# Reshaping a helical minibinder against Ycf3

The target was Ycf3, a photosystem I assembly protein from Nostoc punctiforme, and the binder was a helical protein of 83 residues. All structures and binding effects described here were computed, not measured.

Target sequence: MPRTQKNDNFVDKSFTVMADIILKILPTNKKAKEAFVYYRDGMSAQAEGEYAEALEYYEEALTLEEDTNDRGYILYNMGLIYASNGDHNKALELYHQAIELNPRLPQALNNIAVIYHYQGEKEKEAGDNEAGEALFDQAADYWIRAIRMAPNNYIEAQNWLKTTGRSQIDVFF

Starting binder: SRIRRRAEAAGLDLEEAEEYVAGASDEELEEMIAAFRRELDYWDTVPEEERKSSPPLLQQIYAAGDVVLELAEEELARRRRRR

Predicted starting complex, target first:
């Protein structure tokens, strides 16, 4: 779990002290250090529920961050904020951008799957079983990809894949 | 040495880390040790696969923090023996 998903204020203070000292010693360039500081501040604001402030910090981090993998993490965190506000379409847009830049980001794959699964349940409740099953198939595809990267995680998704007959994974055994 | 290999794996210049620690006051070392220990204890609770999936610079900060914590504890212990 990314740190900001724990919402732990005491951890934020200790992390700030450690990160500040380590960043002084590491040979990482100034621009990369500055991008990380904005990313850290965005995570801290997000953990406190200050979502508008968090998005502002993440946008500053994106202006400075040049590494595509690290930009992927920033976009993923922004997607979490929109998902927590119920804006699933914006969250999906950001998660897809995140995995495009960082294809090894199982957290984003999982959260895409969670949204498709939720939408599939809503379609079935509305009486459209065919649309619901299609959305479940999409959720399964993203979950299988996430589980391949992190096979000891996503246990509930693994169980759901088995109980719905969508399991194609022998990597677990 | 083992600590040198760990510093290299973290991208940390061991000599610069040792200089930073040596230049800190006893009070600064104590505060540093407390903060680093708290964060590294937290990091140990994070599942390995989540750690591997986190940003590379975040992983590097924790790996370097582990080395610097050891250096700080050794330095403070050394100072206390000289008293």
């Amino acid at each position: 779990m990314p740190r900001t998903q724990k919402n732990d204020n005491f951890v934020d203070k200790s992390f700030t002290v450690m990160a500040d000292i380590i960043l002084k010693i590491l040979p990482t360039n100034k621009k990369a250090k500055e991008a990380f500081v904005y990313y850290r501040d965005g995570m801290s604001a997000q953990a406190e529920g200050e979502y508008a402030e968090a998005l502002e910090y993440y946008e500053e981090a994106l202006t400075l961050e040049e590494d595509t993998n690290d930009r992927g993490y920033i976009l993923y965190n922004m997607g979490l904020i929109y998902a927590s506000n119920g804006d699933h379409n914006k969250a999906l847009e950001l998660y897809h951008q995140a995995i495009e830049l960082n294809p090894r980001l199982p957290q984003a794959l999982n959260n895409i799957a969670v949204i498709y699964h939720y939408q599939g349940e809503k379609e079935k409740e509305a009486g459209d079983n065919e649309a619901g099953e299609a959305l479940f198939d999409q959720a399964a595809d993203y979950w299988i990809r996430a589980i391949r990267m992190a096979p000891n995680n996503y246990i509930e998704a693994q169980n759901w894949l088995k109980t719905t007959g969508r399991s194609q994974i022998d990597v677990f055994f | 040495s083992r600590i040198r290999r760990r510093a290299e794996a973290a991208g940390l210049d061991l000599e610069e880390a040792e200089e930073y620690v040596a230049g800190a006051s006893d009070e600064e070392l104590e505060e540093m040790i407390a903060a680093f220990r708290r964060e590294l204890d937290y990091w140990d609770t994070v599942p390995e696969e989540e750690r591997k999936s986190s940003p590379p610079l975040l992983q590097q900060i924790y790996a370097a923090g582990d080395v610097v914590l050891e250096l700080a504890e050794e330095e403070l212990a050394r100072r206390r023996r000289r008293r």

The binder lay against Ycf3 mainly through its third and fifth helices. Its Tyr20, Met32, Phe36, Ile61, Ala64 and Val68 covered a hydrophobic stretch that included target Met18, Ile21, Ile22 and Ile25. Binder Glu39 formed a salt bridge with target Arg3, and the loop before helix 5 rested on target Tyr73.

## Phe36Asp and Val68Tyr

Binder Phe36, in helix 3, covered target Met18, Ile21 and Ile22, while Val68, in helix 5, touched Ile22. The variant was a slight predicted loss and was dropped. Tyr68 reached target Ile21, Ile22 and Ile25, but Asp36 kept only Met18. The cost of a charge on this greasy surface may have outweighed the added packing.

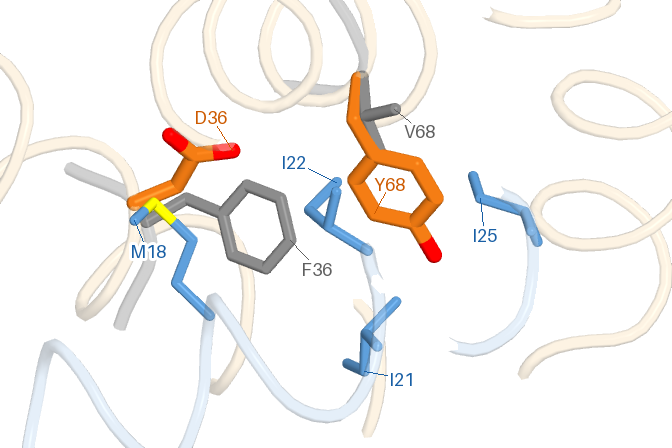
Phe36Asp and Val68Tyr, with old side chains in gray, new ones in orange, and target Met18, Ile21, Ile22 and Ile25 in blue. Throughout, dashed lines are the polar contacts of just the one model drawn; the description keeps to bonds found in a majority of the models.

## Tyr42Trp and Ile61Val

Tyr42, in helix 3, leaned on target Arg3; Ile61, in helix 5, met target Ala19, Ile22, Leu23 and Phe36. The modelled interface improved, making this the running best. Trp42 lay against target Arg40, Met43 and Ser44, and Val61 kept Ile22 and Leu23. Binder Glu39 switched its salt bridge to target Arg40. The broader ring may have helped, but neither mutation was tested alone.

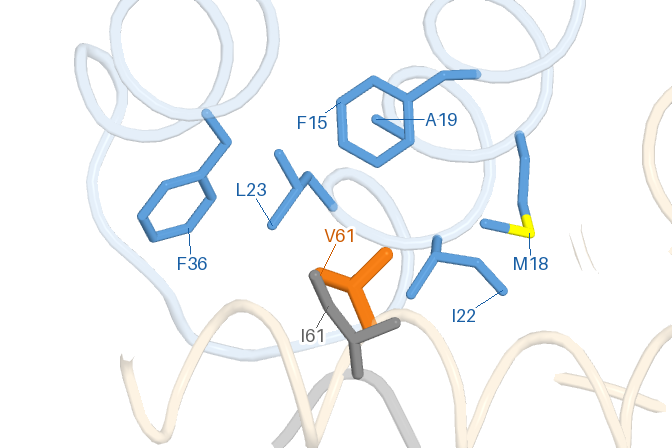
Ile61Val among target Ala19, Ile22, Leu23 and Phe36.

## Asp13Pro and Arg83Ser

Neither the binder's loop residue Asp13 nor its terminal Arg83 had a steady partner on Ycf3. By the model, the variant was more likely to bind, and both mutations were kept. Pro13 only grazed target Ile25 and Leu26, and Ser83 stayed free. The contacts explain little, although proline may have stiffened the loop.

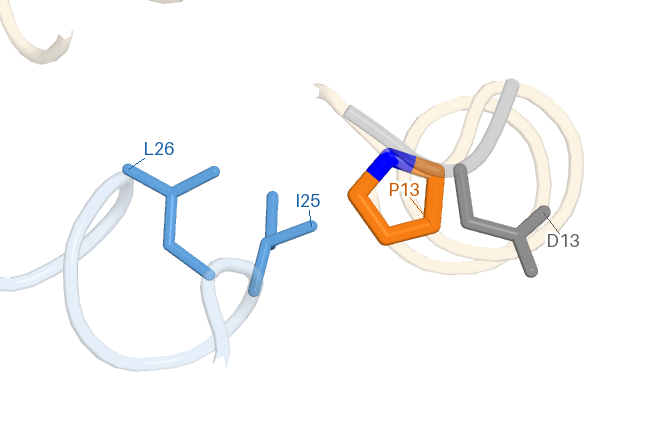
Asp13Pro beside target Ile25 and Leu26.

## Ser1Gly and Asp26Thr

Ser1, at the binder's tip, and Asp26, in helix 3, made no lasting target contact. Predicted binding was essentially unchanged, and the running best stood. The replacements likewise stayed out of the interface, probably explaining the indifference.

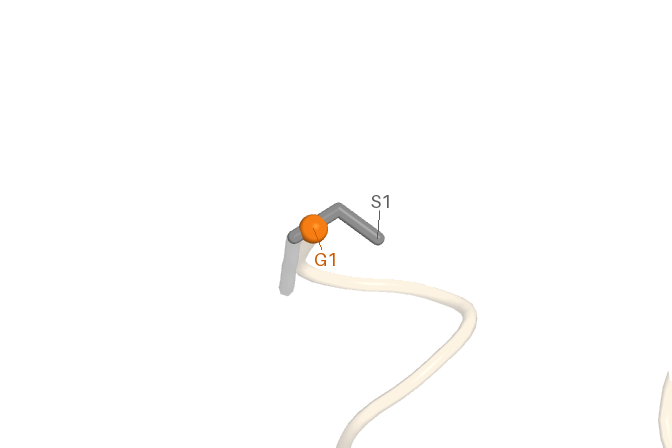
Ser1Gly, with no target residue near enough to draw.

## Trp42Tyr and Pro55Val

Trp42 touched target Arg40 and Met43, and the binder's loop residue Pro55 met target Phe36, Tyr39, Asp70 and Tyr73. The modelled interface deteriorated, so neither mutation was kept. Tyr42 lost target Met43 and Val55 lost target Phe36. Thinner hydrophobic packing at either site could have been responsible.

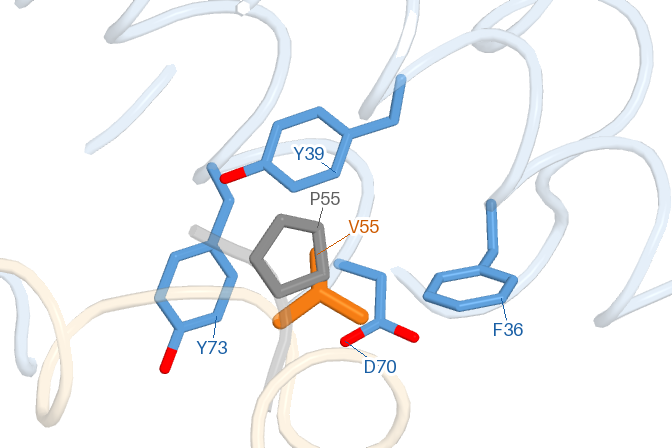
Pro55Val against target Phe36, Tyr39, Asp70 and Tyr73.

## Arg38Phe and Glu39Met

In helix 3, Arg38 touched target Phe10, while Glu39 lay on target Ser14, Phe15 and Met18 and paired with Arg40. A predicted loss ruled this variant out. Phe38 added target Pro2 and Val11, but Met39 could not keep the salt bridge, and binder Trp42 left target Arg40 and Met43. The added packing apparently did not repay this rearrangement.

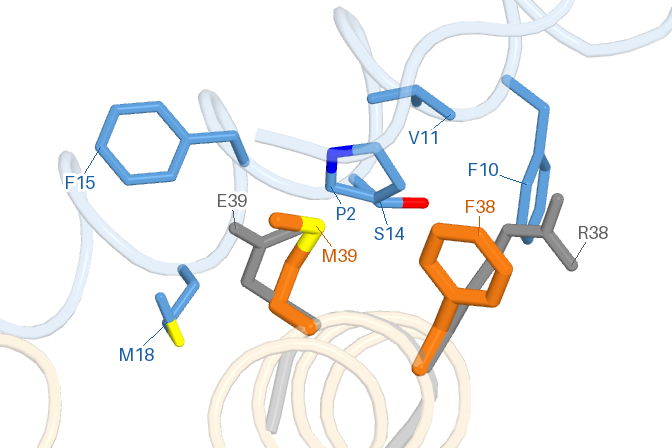
Arg38Phe and Glu39Met near target Phe10, Ser14, Phe15 and Met18, with the old binder overlaid on the new pose.

## Val61Ile, Ala64Ile and Gly65Ala

Along helix 5, Val61 touched target Ile22 and Leu23, Ala64 touched Ile22, and Gly65 skimmed Met18 and Ile22. Enlarging all three made little predicted difference and was not adopted. Ile64 gained target Leu26 and Ala65 settled on target Met18, but Ile61 made only glancing contacts, so the changes may have cancelled.

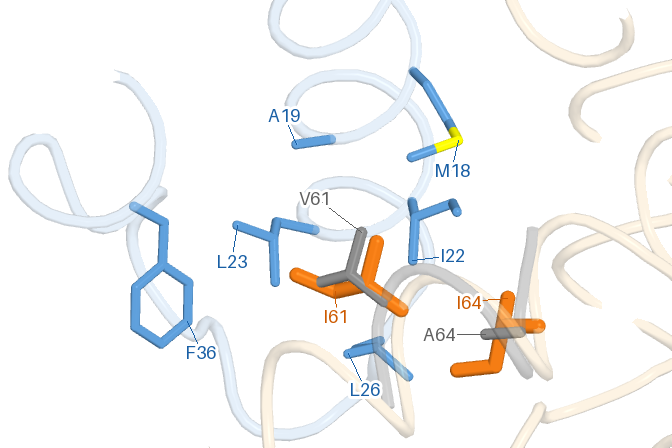
Val61Ile and Ala64Ile facing target Ile22, Leu23, Leu26 and Phe36.

## Ser54Pro and Pro56Gly

The binder's loop residue Ser54 brushed target Tyr39, Met43 and Tyr73; Pro56, opening helix 5, rested on Tyr73. The model found the variant about as likely to bind as the running best, which was retained. The binder shifted, placing Pro54 on target Phe10 and Tyr73 and hydrogen-bonding the Gly56 backbone to target Asp70. Lost contacts with target Arg40 may have offset these additions.

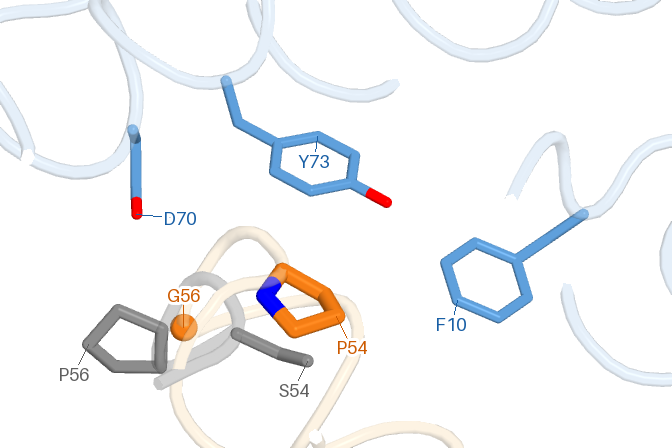
Ser54Pro and Pro56Gly near target Phe10, Asp70 and Tyr73, with the old binder overlaid on the new pose.

## Tyr20Trp and Ala64Glu

Tyr20, in helix 2, covered target Ile21 and Ile25, and Ala64 touched target Ile22. The prediction hardly moved, and the pair was set aside. Both new side chains kept the same partners, suggesting that neither the larger ring nor the charge found anything more to engage.

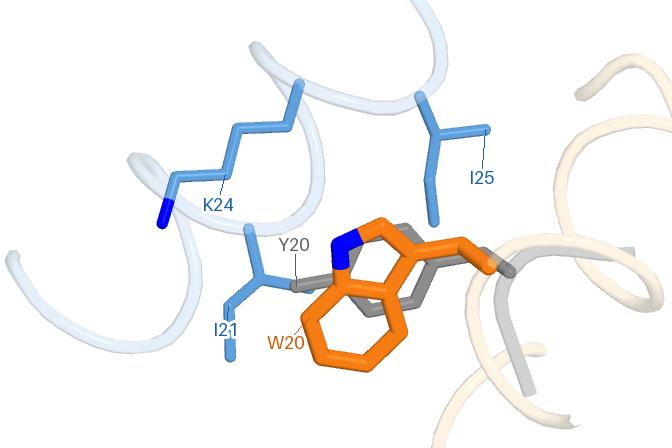
Tyr20Trp beside target Ile21, Lys24 and Ile25.

## Tyr20Trp, Trp43Leu and Leu58Met

Tyr20 lay on target Ile21 and Ile25, Trp43 in helix 3 on target Met43, and Leu58 in helix 5 on target Phe15, Phe36 and Tyr39. This combination was less likely to bind, by the model, and was discarded. Trp20 kept its partners, Leu43 moved to target Phe10 and Phe15, and Met58 added target Phe10 and Met43. Since Trp20 had been tolerated before, suspicion fell on the other two, though their contacts gave no clear cause.

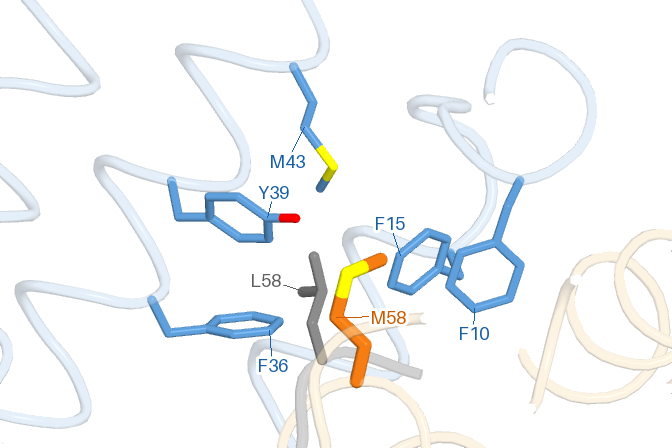
Leu58Met among target Phe10, Phe15, Phe36, Tyr39 and Met43.

## Glu39Pro, Trp42Tyr and Val61Ile

Binder Glu39 and Trp42 both engaged target Arg40, while Val61 met target Ile22 and Leu23. The predicted effect was neutral, leaving the running best in place. Pro39 sat against target Phe10, Ser14, Phe15 and Met18, Tyr42 hydrogen-bonded to the backbone of target Asp8, and Ile61 added target Ala19 and Phe36. Together these may have made up for the missing salt bridge.

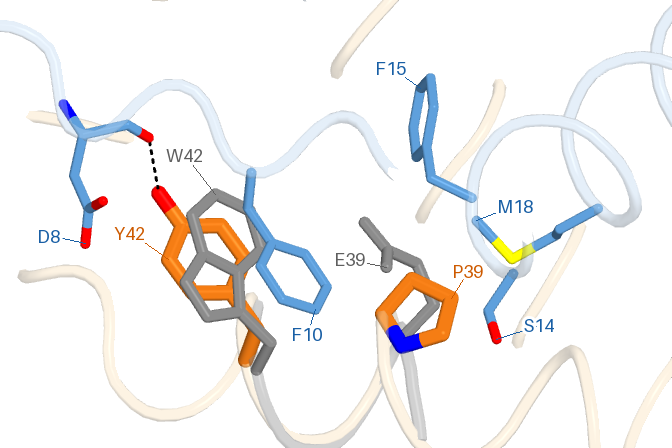
Glu39Pro and Trp42Tyr near target Asp8, Phe10 and Phe15, with the old binder overlaid on the new pose.

## Glu39Pro and Trp42Tyr

Here the same two partners of target Arg40 were replaced while binder Val61 remained. Again the modelled interface held level, and nothing was carried forward. Pro39 lay on target Ser14, Phe15 and Met18, and Tyr42 bonded to the backbone of target Asp8. In this setting, valine and isoleucine seemed interchangeable at binder position 61.

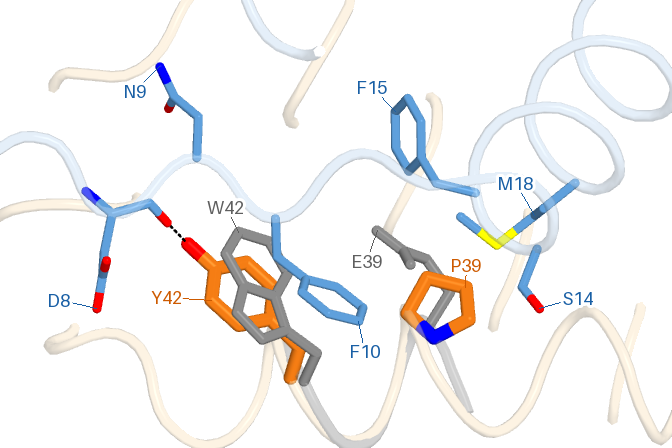
Glu39Pro and Trp42Tyr near target Asp8, Asn9, Phe10 and Met18, with the old binder overlaid on the new pose.

## Trp42Tyr and Val61Ile

These mutations restored two starting residues, replacing Trp42 on target Arg40 and Met43, and Val61 on target Ile22 and Leu23. The result was a predicted loss and was not kept. Binder Tyr42 and Glu39 returned to target Arg3, and Ile61 regained its original partners. The same pair had been neutral alongside Glu39Pro, which suggests that the proline had compensated for it.

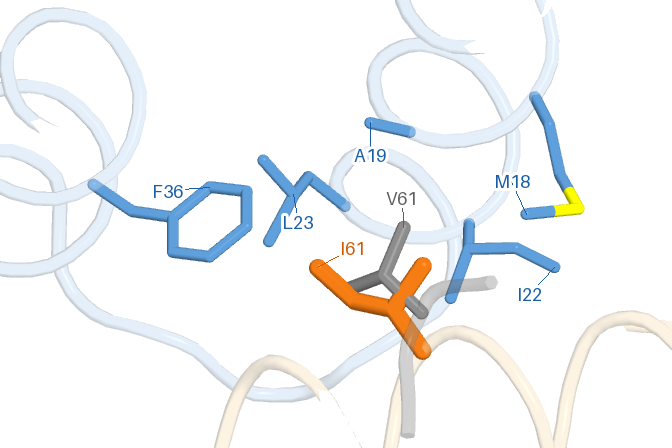
Val61Ile among target Ala19, Ile22, Leu23 and Phe36.

## Ala35Arg and Glu39Val

Ala35, in helix 3, fitted against target Ser14 and Val17, one turn from Glu39 and its bridge to target Arg40. Binding became less likely in the model, and the variant was dropped. Arg35 hydrogen-bonded to target Ser14 but approached the positive target Lys13, while Val39 gained target Phe10 and gave up the bridge. Charge repulsion plausibly contributed.

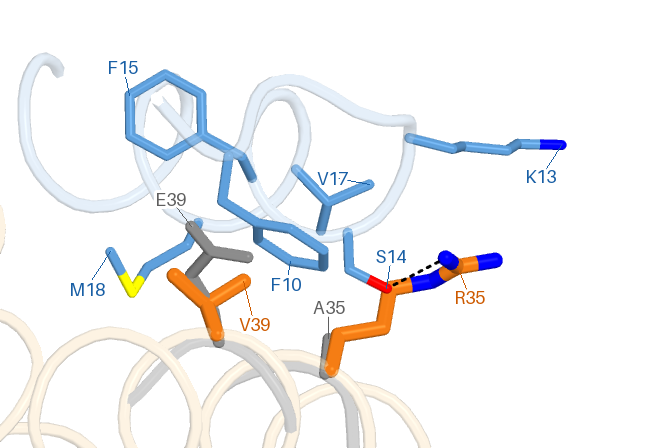
Ala35Arg and Glu39Val near target Phe10, Lys13, Ser14 and Val17, with the old binder overlaid on the new pose.

## Glu39Pro and Val61Ile

Glu39 paired with target Arg40, and Val61 touched target Ile22 and Leu23. With no clear predicted gain or loss, the running best stayed. Pro39 covered target Ser14, Phe15 and Met18, Ile61 added target Ala19 and Phe36, and binder Trp42 moved to target Asp8. Beside Pro39, either aromatic residue seemed to serve at position 42.

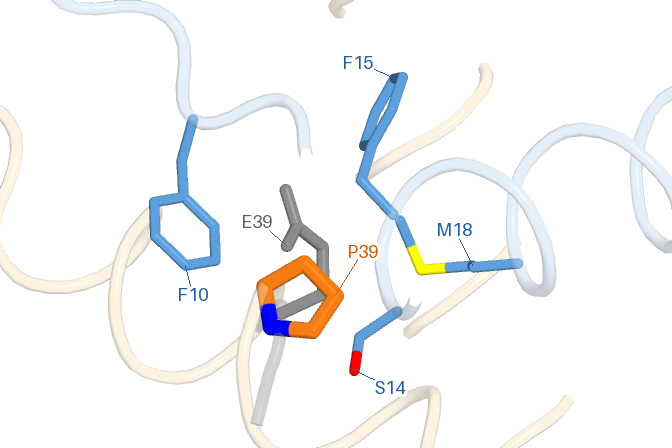
Glu39Pro near target Phe10, Ser14, Phe15 and Met18, with the old binder overlaid on the new pose.

## Arg38His and Pro55Tyr

Arg38 leaned on target Phe10, and Pro55 on target Phe36, Tyr39, Asp70 and Tyr73. The variant roughly matched the running best in predicted binding and did not replace it. His38 added target Val11 and Ser14; Tyr55 added target Ile74 and a hydrogen bond to Glu65. The contacts do not show why this brought no benefit.

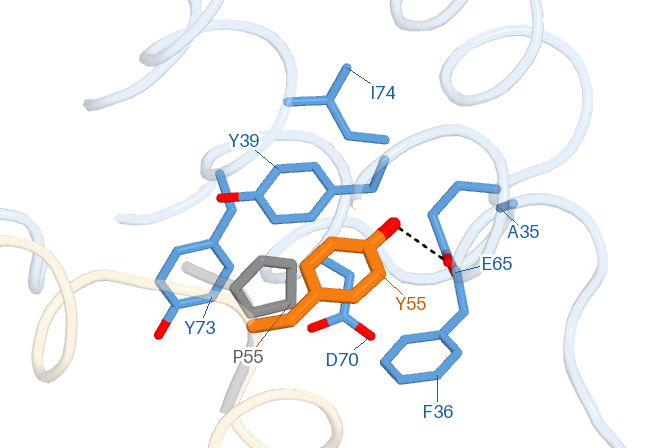
Pro55Tyr among target Phe36, Tyr39, Glu65, Asp70, Tyr73 and Ile74.

## Ser54Lys and Pro56Ala

At the entrance to helix 5, Ser54 only skimmed the target around Tyr73, on which Pro56 rested. A predicted gain made this the running best. In a shifted pose, Lys54 lay along target Tyr73 and hydrogen-bonded to it, the Ala56 backbone bonded to target Asp70, and contacts with target Arg40 were lost. Removing proline frees a backbone amide to donate such a bond. Yet Gly56 had also bonded there without a net gain, so the lysine, or alanine's preference for helices, probably mattered too.

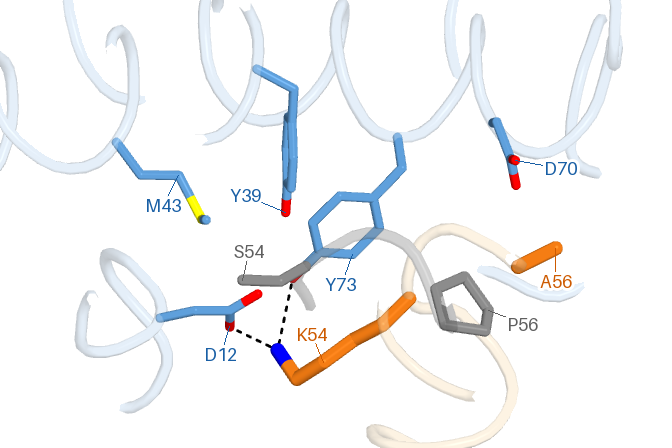
Ser54Lys and Pro56Ala near target Tyr39, Asp70 and Tyr73.

## Ser1Gly, Met32Phe and Glu39Pro

Ser1 was free, Met32 in helix 3 touched target Ile21, and Glu39, now without a salt bridge, lay on target Phe15 and Met18 and bonded to the latter's backbone. The modelled interface improved slightly, and all three mutations were kept. Gly1 stayed free, Phe32 retained target Ile21, and Pro39 added target Phe10 and Ser14. A compact, uncharged ring may have suited this largely nonpolar patch, as earlier variants suggested, though its share was not isolated here.

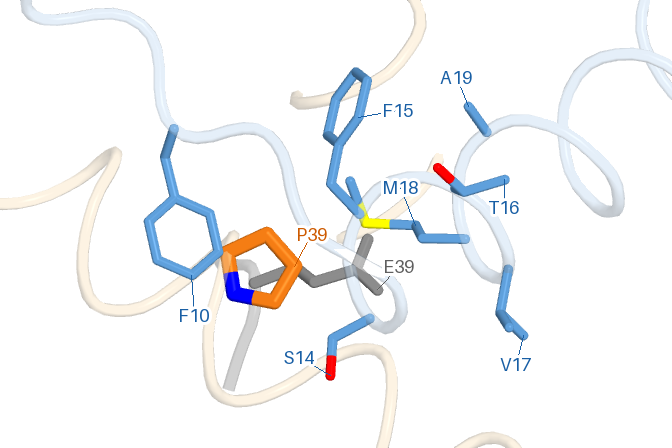
Glu39Pro against target Phe10, Ser14, Phe15 and Met18.

## Leu12Ile, Leu40Phe and Ala64Val

The binder's loop residue Leu12 touched target Ile25 and Leu26, Leu40 in helix 3 touched target Met18, and Ala64 touched target Ile22. The modelled interface deteriorated, and the variant was discarded. Val64 gained target Leu26, but Ile12 merely brushed it, Phe40 had no steady partner, and binder Phe36 lost target Ile21 and Ile22. The new shapes probably fitted less well, despite remaining hydrophobic.

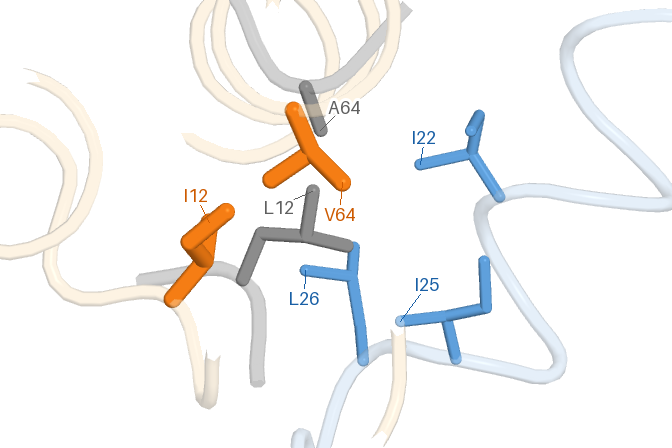
Leu12Ile and Ala64Val beside target Ile22, Ile25 and Leu26.

## The resulting binder

The best design overall carried Ser1Gly, Asp13Pro, Met32Phe, Glu39Pro, Tyr42Trp, Ser54Lys, Pro56Ala, Ile61Val and Arg83Ser. By the model it was far more likely to bind than the starting design, and its interface was predicted with confidence.

Final binder: GRIRRRAEAAGLPLEEAEEYVAGASDEELEEFIAAFRRPLDWWDTVPEEERKSKPALLQQVYAAGDVVLELAEEELARRRRRS

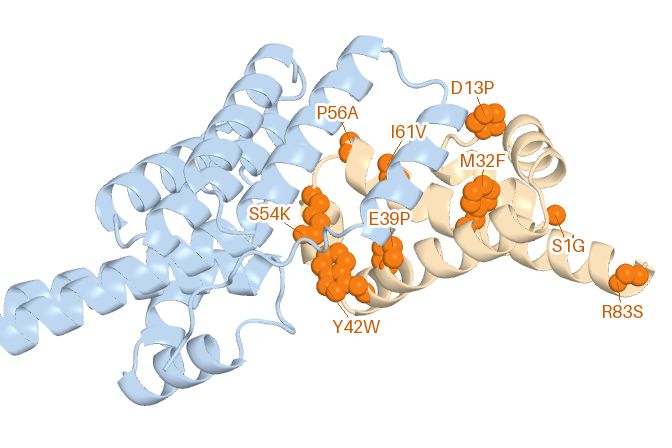
The final complex, with Ycf3 in pale blue, the binder in pale orange and its mutated side chains as orange spheres.

## What Ycf3 wants from a binder

The predictions favored nonpolar cover for the target stretch from Phe15 to Leu26, supplied by binder Leu12, Pro13, Tyr20, Phe32, Phe36 and Leu40, and by Leu57, Leu58, Val61, Tyr62, Ala64 and Val68 in helix 5. Near target Phe10, they favored a compact proline at binder position 39 and an aromatic ring at 42. At target Asp70 and Tyr73, they preferred Lys54 together with Ala56, offering side-chain and backbone hydrogen bonds on either side of Pro55.

The features to avoid are less certain, because each came with other mutations. Predicted losses accompanied an acid at binder position 36, arginine at 35 near target Lys13, and hydrophobic swaps at binder positions 12, 40 and 64, at 38 and 39, or at 43 and 58. Larger side chains often added contacts without a predicted gain, so fit appeared to matter more than bulk.